The binder covers a surface of the probable Fe(2+)-trafficking protein from Myxococcota where aromatic and aliphatic side chains from helices and loops form a hydrophobic patch, bordered by charged and polar residues.

Target sequence: MSERLVKCIKLGREAPGMDRPPFKGELGQRLYDNVSKEAWRQWLEHSKMLINEYRLDMTHPAHQKTWFAECEKYFFGEGSEVPKEFKPVGEGGEDQK

Starting minibinder, 94 residues: KLSKRQRRRLKKLARYQLKLLEEVLEAPEESEEAFEKKEDKTENTITIGVHIFKPFLPDLFPKKGNPLEPFADGDPTPEGFRKMRKFFREFLAQ

Structure prediction before any mutation:
Amino acid sequence: MSERLVKCIKLGREAPGMDRPPFKGELGQRLYDNVSKEAWRQWLEHSKMLINEYRLDMTHPAHQKTWFAECEKYFFGEGSEVPKEFKPVGEGGEDQK
Amino acid sequence: KLSKRQRRRLKKLARYQLKLLEEVLEAPEESEEAFEKKEDKTENTITIGVHIFKPFLPDLFPKKGNPLEPFADGDPTPEGFRKMRKFFREFLAQ
């Protein structure tokens, strides 16, 4: 019983969390804080269909961004319309309203 | 049961991942600082590639479950990268 519990936003209940962020960055940390291992597994299974439908090729940066955007939409919904992962601009105050 | 298109895309991704892993694991000393900067960006690309392969593993390796499951959390250690390199080498050798 050494597993950390999170309030899994996808399952709507507490469940064992991931051992570490699935990747570095703000989205990775947000997933770590809010998504259970089970919900992550469900997303990965779902992503098989997305990869096939969008013909994703992760050797292309634009396709990586699509994968990230779909991941964020799958779990959080609201973030899908504002891709903020790489913003060296001073827009933070506007988005925080 | 993978489609031909899915298999081709997975092979292309595997070749790309293997190239990145060989660069990370064999970087010489004079590129140590470049290695560290490239490693951060490259680590995410490699980790995402593992996550992408993970749900296809039962179709690729039906007898032994998920050989990347213990690694699917994105372990950016040299041991983790060596396991990824082995996986991609085996996948491409088939």

Binder helix 3 lies across target W40, L44, W67 and F68, helix 1 meets the target loop from R55 to T59, and a binder loop reaches target R20. All structures and effects on binding are a model's predictions, not measurements. Each variant is built on and compared with the baseline, the best design so far. Residues not labelled as the target's belong to the binder.

## Variant 1: F56T/P76W

F56T/P76W is predicted to be strongly deleterious. In the baseline, F56 rests against target K48 and P76 against target R20. The variant cannot be placed reliably, so its contacts are unknown, and either replacement could be responsible.

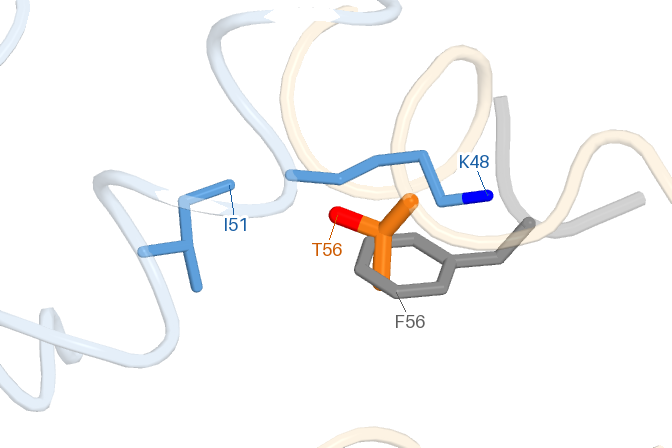
F56T laid onto the baseline pose near target K48 and I51, with the old side chain gray, the new one orange and target residues blue. Each close-up shows one of several predicted models, with close polar atoms joined by dashes; the text goes by what most predictions agree on, which may be fewer bonds.

## Variant 2: K54G

K54G leaves predicted affinity about the same and is not retained. Glycine gives up the lysine's contact with target L44, suggesting that this contact contributes little.

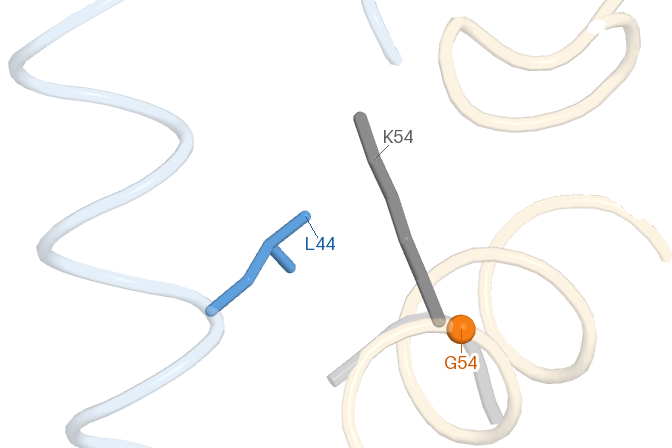
K54G beside target L44.

## Variant 3: R5Q/H51L/P76E

R5Q/H51L/P76E is predicted to be neutral, and the baseline stands. L51 loses the histidine's hydrogen bond to the target P22 backbone but touches target F23, W40, L44 and W67. Q5 removes a positive charge near target R55, while E76 leaves target R20 for a salt bridge with target K24, from which N44 disengages. Gains and losses may cancel.

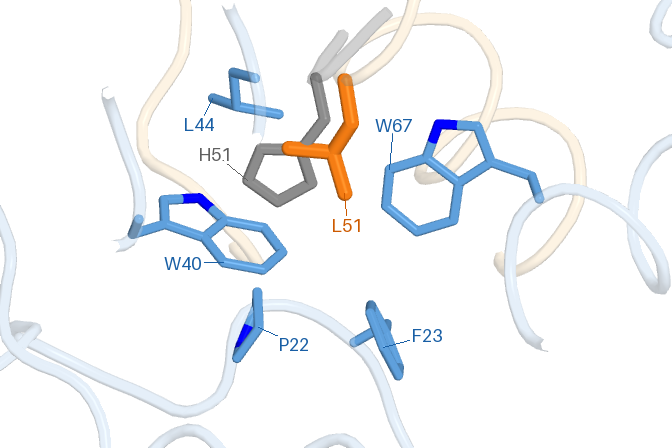
H51L among target P22, F23, W40, L44 and W67.

## Variant 4: H51L/I52L/F56I

Predicted affinity falls sharply with H51L/I52L/F56I. The original residues cover target P22, W40, K48, I51, M58 and W67, and no dependable binding mode emerges without them. Since H51L is tolerated in variant 3, suspicion falls on I52L, F56I or the combination.

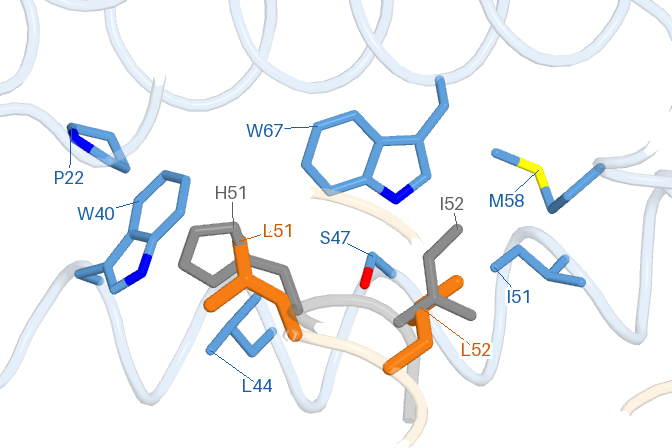
H51L and I52L with target P22, W40, L44, I51, M58 and W67.

## Variant 5: Y16F

Y16F is predicted to be harmless, but offers no gain and is set aside. Both rings lie against target T59, so the tyrosine hydroxyl appears dispensable.

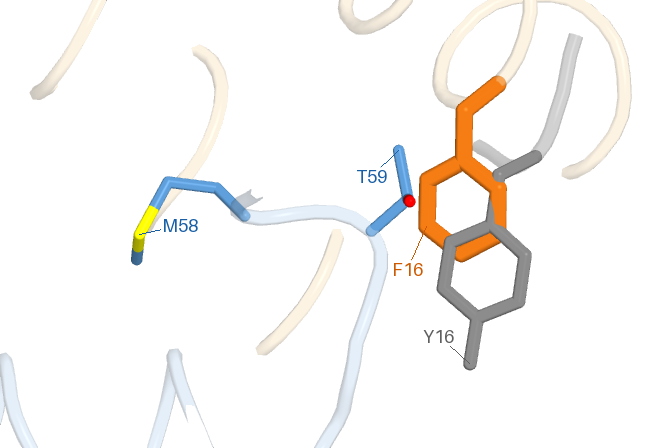
Y16F near target M58 and T59.

## Variant 6: I48M

I48M is expected to enhance affinity and becomes the baseline. Methionine keeps the isoleucine's contacts with target W67 and F68 and extends to target M58 and Q64. Its longer, flexible side chain probably fills this largely hydrophobic site more completely. Elsewhere, Y16 gains a hydrogen bond to target Q64, while the P55 backbone loses one to target K48.

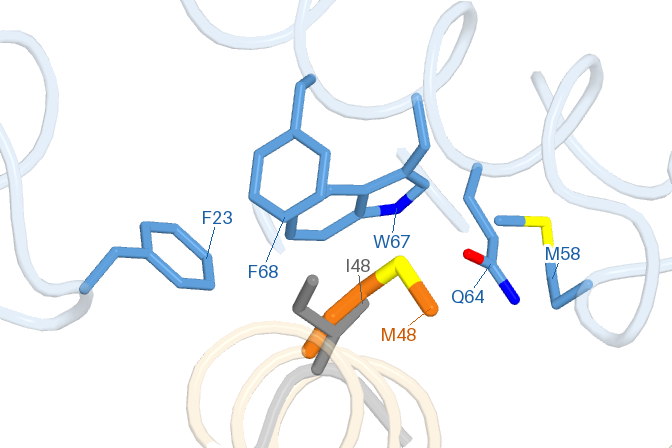
I48M among target F23, M58, Q64, W67 and F68.

## Variant 7: I52S/D59E

By the model, I52S/D59E is about as likely to bind as the baseline, which stays. The smaller serine still touches target M58 and W67 but loses target I51. E59 forms a salt bridge with target K48, which the shorter aspartate only grazes, and this may offset the lost packing.

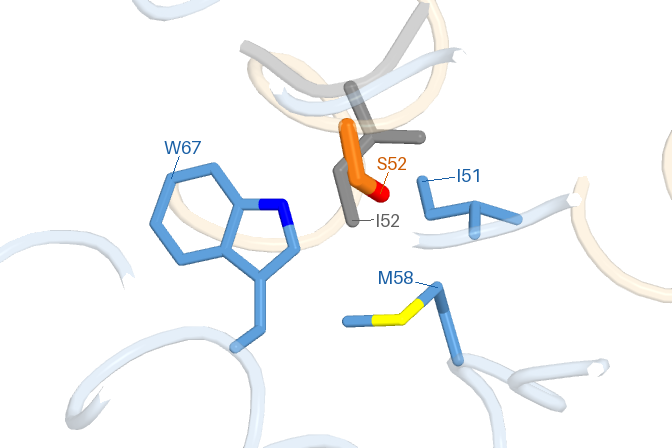
I52S beside target I51, M58 and W67.

## Variant 8: Q6E/H51F

Predicted affinity rises with Q6E/H51F, and both replacements are carried forward. F51 keeps the histidine's packing against target P22, F23, W40 and L44 while giving up hydrogen bonds to target W40 and the target P22 backbone. A nonpolar ring plausibly suits these hydrophobic neighbours better. Position 6 has no consistent contact before or after, making H51F the likelier cause, though it is not tested alone.

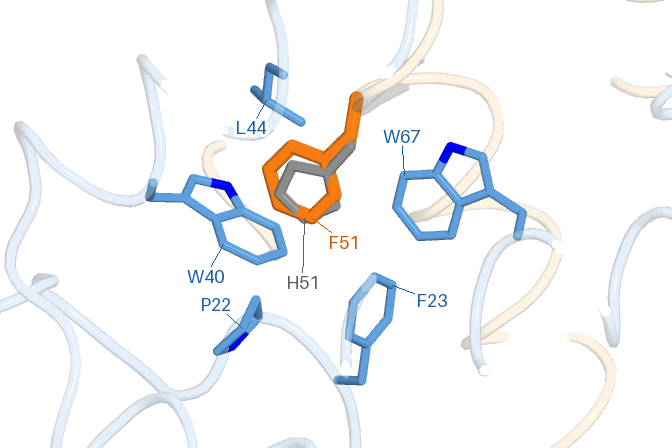
H51F among target P22, F23, W40, L44 and W67.

## Variant 9: I52P/D73E

I52P/D73E is expected to reduce affinity greatly. In the baseline, I52 sits against target I51, M58 and W67, and D73 lies near the like-charged target D19. The variant yields no trustworthy complex. Proline, lacking a backbone amide hydrogen, may distort helix 3, although a role for D73E cannot be excluded.

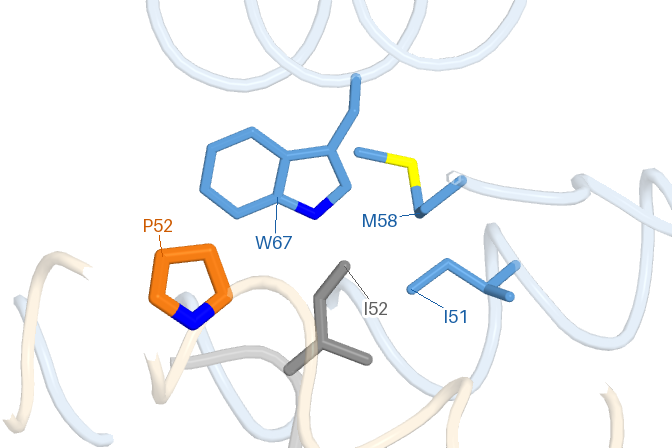
I52P beside target I51, M58 and W67.

## Variant 10: L13Q/F56W/P76D

L13Q/F56W/P76D is predicted to be harmful. Q13 still meets target M58 and W56 still meets target K48, but D76 keeps little of the proline's contact with target K24. A polar amide against methionine, a bulkier ring or the looser loop contact could each contribute.

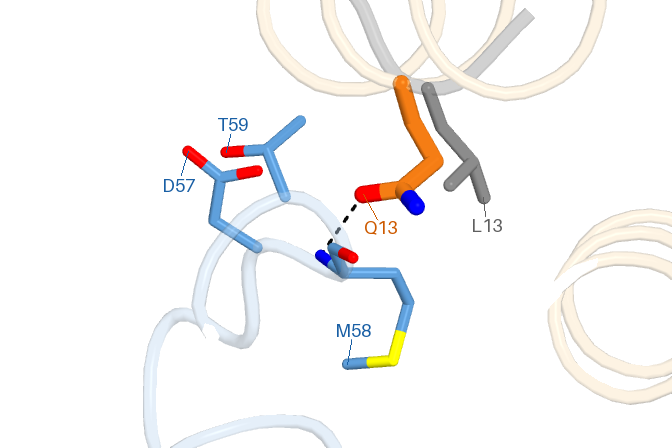
L13Q near target D57, M58 and T59.

## Variant 11: R5Q/P55K

R5Q/P55K has little effect on predicted affinity and is not adopted. K55 retains the proline's contacts with target L44, E45 and K48 and adds a salt bridge to target E45, while Q5 removes a like charge near target R55. Water may screen these charges enough to limit any benefit.

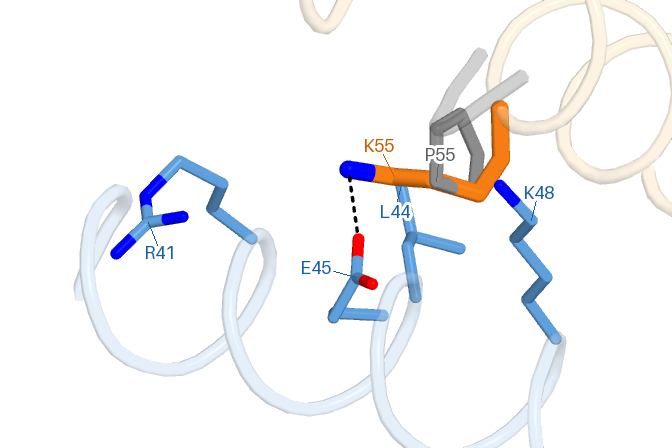
P55K with target R41, L44, E45 and K48.

## Variant 12: N44L/F56I

N44L/F56I is far less likely to bind, by the model. Its position on the target is uncertain, but a leucine side chain cannot reproduce the hydrogen bond from N44 to the target K24 backbone. Variant 3 loses that bond without net cost, however, and F56I, which removes the ring beside target K48, also features in the steep decline of variant 4. Neither replacement is isolated.

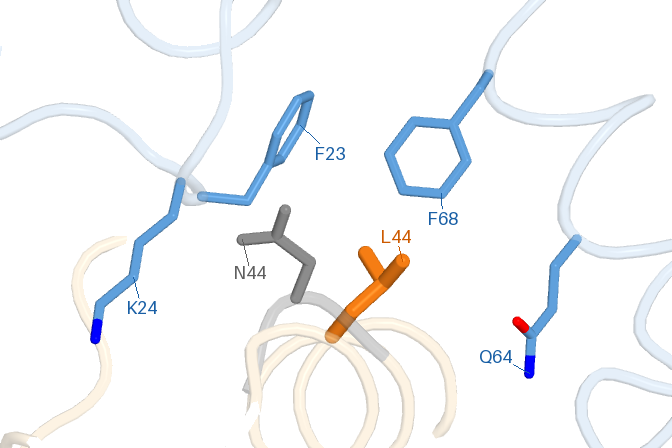
N44L with target F23, K24, Q64 and F68.

## Variant 13: T47L/P55V/E69L

T47L/P55V/E69L is predicted to be beneficial and becomes the baseline. L47 meets target F23 as threonine does, but with more nonpolar surface. V55 keeps the contacts with target L44, E45 and K48 and may suit the helix better than proline. Position 69 has no lasting contact in either form. Elsewhere, E6 gains a hydrogen bond to target N52, R9 reaches target D57 and F56 reaches target I51. The gain cannot be assigned to one replacement.

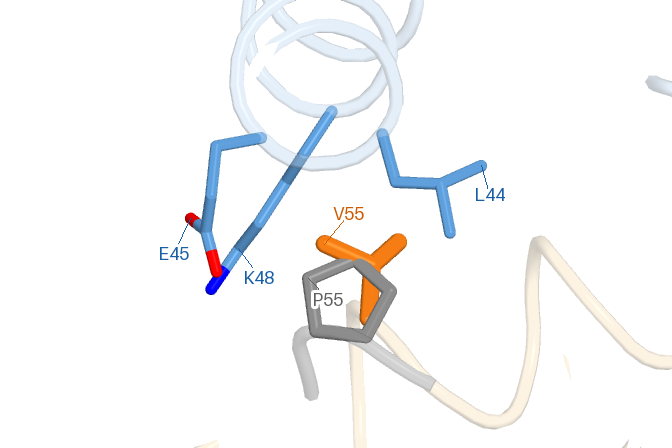
P55V beside target L44, E45 and K48.

## Variant 14: R9Q

R9Q is predicted to be neutral and is not kept. Arginine lies against target D57, whereas glutamine only brushes target L56 and D57. A new hydrogen bond from R5 to the target R55 backbone may compensate.

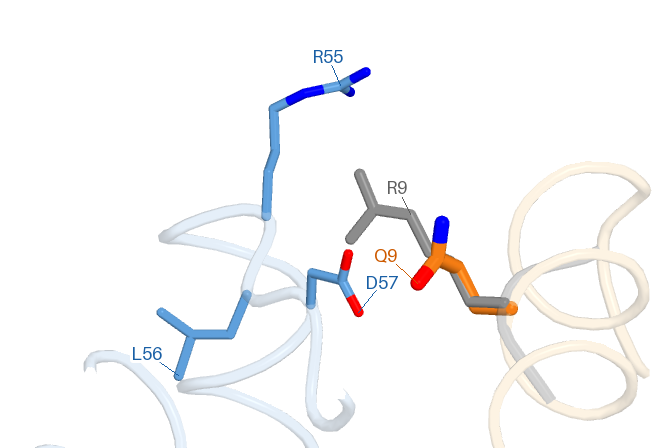
R9Q near target R55, L56 and D57.

## Variant 15: L47M/D73N

Predicted affinity holds steady with L47M/D73N, so the baseline remains. Methionine takes over the leucine's contact with target F23, suggesting that either hydrophobic side chain serves. N73 loses a backbone hydrogen bond to target R20 without evident penalty.

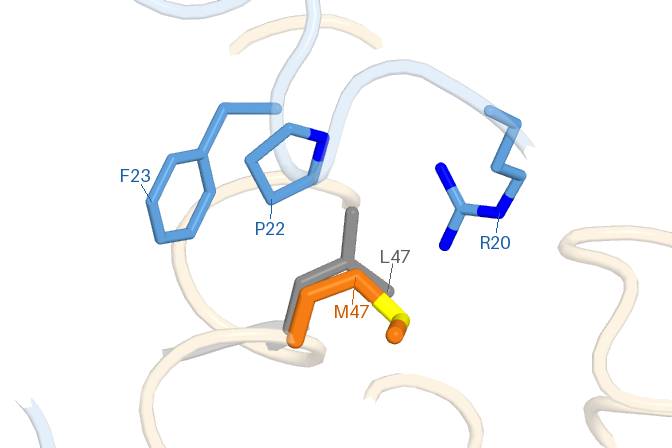
L47M beside target R20, P22 and F23.

## Variant 16: E33K/T45I/D73E

E33K/T45I/D73E is expected to leave affinity much as it is and is not carried forward. I45 makes fuller contact with target Q64 than threonine does, E73 loses the backbone hydrogen bond to target R20, and position 33 stays out of the interface. These changes may be minor or offsetting.

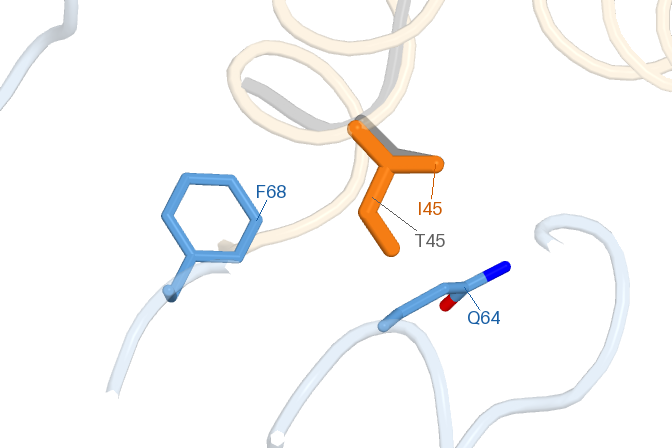
T45I near target Q64 and F68.

## Variant 17: M48V

M48V is predicted to be deleterious, and methionine stays. Valine touches target W67 and F68 but falls short of target M58 and Q64, as the original isoleucine does. Together with variant 6, this suggests that the site rewards reach beyond that of a short, β-branched side chain.

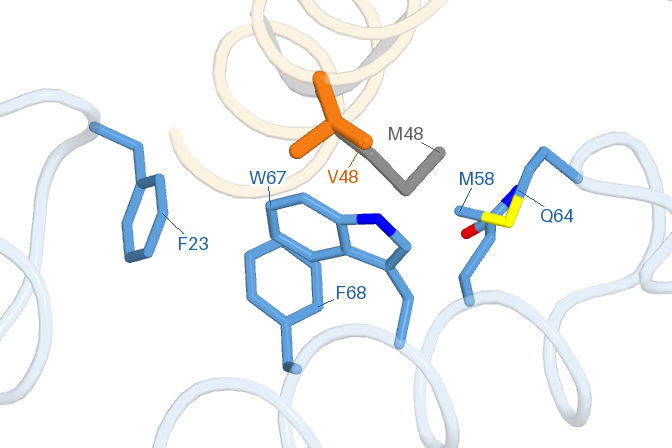
M48V among target F23, M58, Q64, W67 and F68.

## Variant 18: Y16F/E39L/D75E

Y16F/E39L/D75E is predicted to be harmless but does not displace the baseline. F16 remains against target T59 without the hydrogen bond to target Q64, and E75 loses the salt bridge to target R20. Neither residue at position 39 engages the target. Both lost polar contacts appear nonessential.

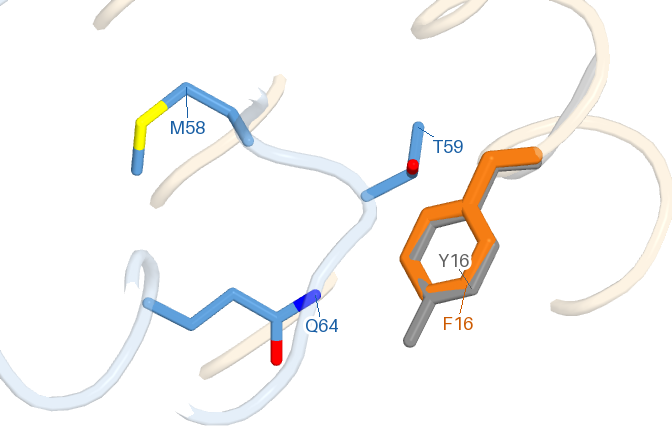
Y16F with target M58, T59 and Q64.

## Variant 19: G74S/D75E

With G74S/D75E, predicted affinity is essentially unchanged, and the baseline is kept. S74 makes a backbone hydrogen bond to target R20, which glycine only skims, while E75 touches that arginine without the aspartate's salt bridge. One polar contact seems to substitute for another.

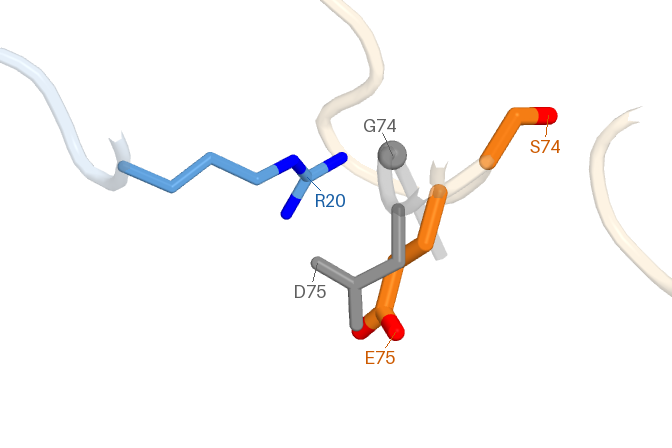
G74S and D75E beside target R20.

## Final design and target preferences

The best design is variant 13, which carries Q6E/T47L/I48M/H51F/P55V/E69L relative to the start. By the model, it is far more likely to bind than the starting design, and its interface is predicted with confidence.

Final sequence: KLSKRERRRLKKLARYQLKLLEEVLEAPEESEEAFEKKEDKTENTILMGVFIFKVFLPDLFPKKGNPLLPFADGDPTPEGFRKMRKFFREFLAQ

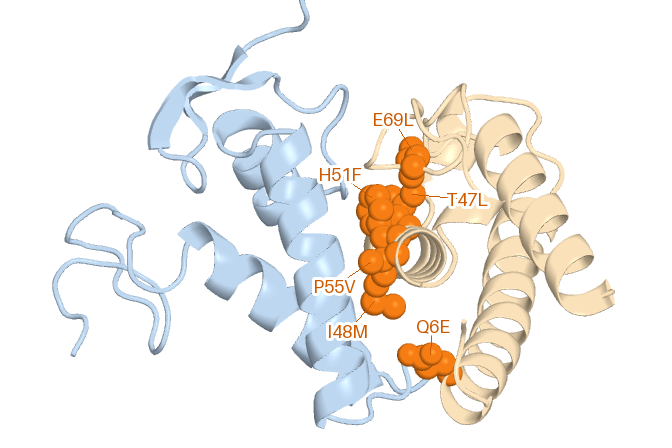
The final complex, with the target pale blue, the binder pale orange and side chains that differ from the start as orange spheres.

The predictions favor a hydrophobic face on binder helix 3. The clearest preference is for a long, flexible methionine at position 48, spanning target M58, Q64, W67 and F68. Combined replacements also support phenylalanine at 51 against target P22, F23, W40 and L44, leucine or methionine at 47 against target F23, and valine at 55 against target L44, E45 and K48.

They also favor keeping F56, since every variant replacing it fares worse, although always alongside other changes. L13, N44 and I52 are prudent to retain on similarly indirect evidence, though serine at 52 is tolerated together with D59E. Adjusting peripheral charges and hydrogen bonds generally brings little predicted gain. The changes to avoid are shorter, branched side chains at 48 and, less certainly, proline at 52 and loss of the phenylalanine at 56.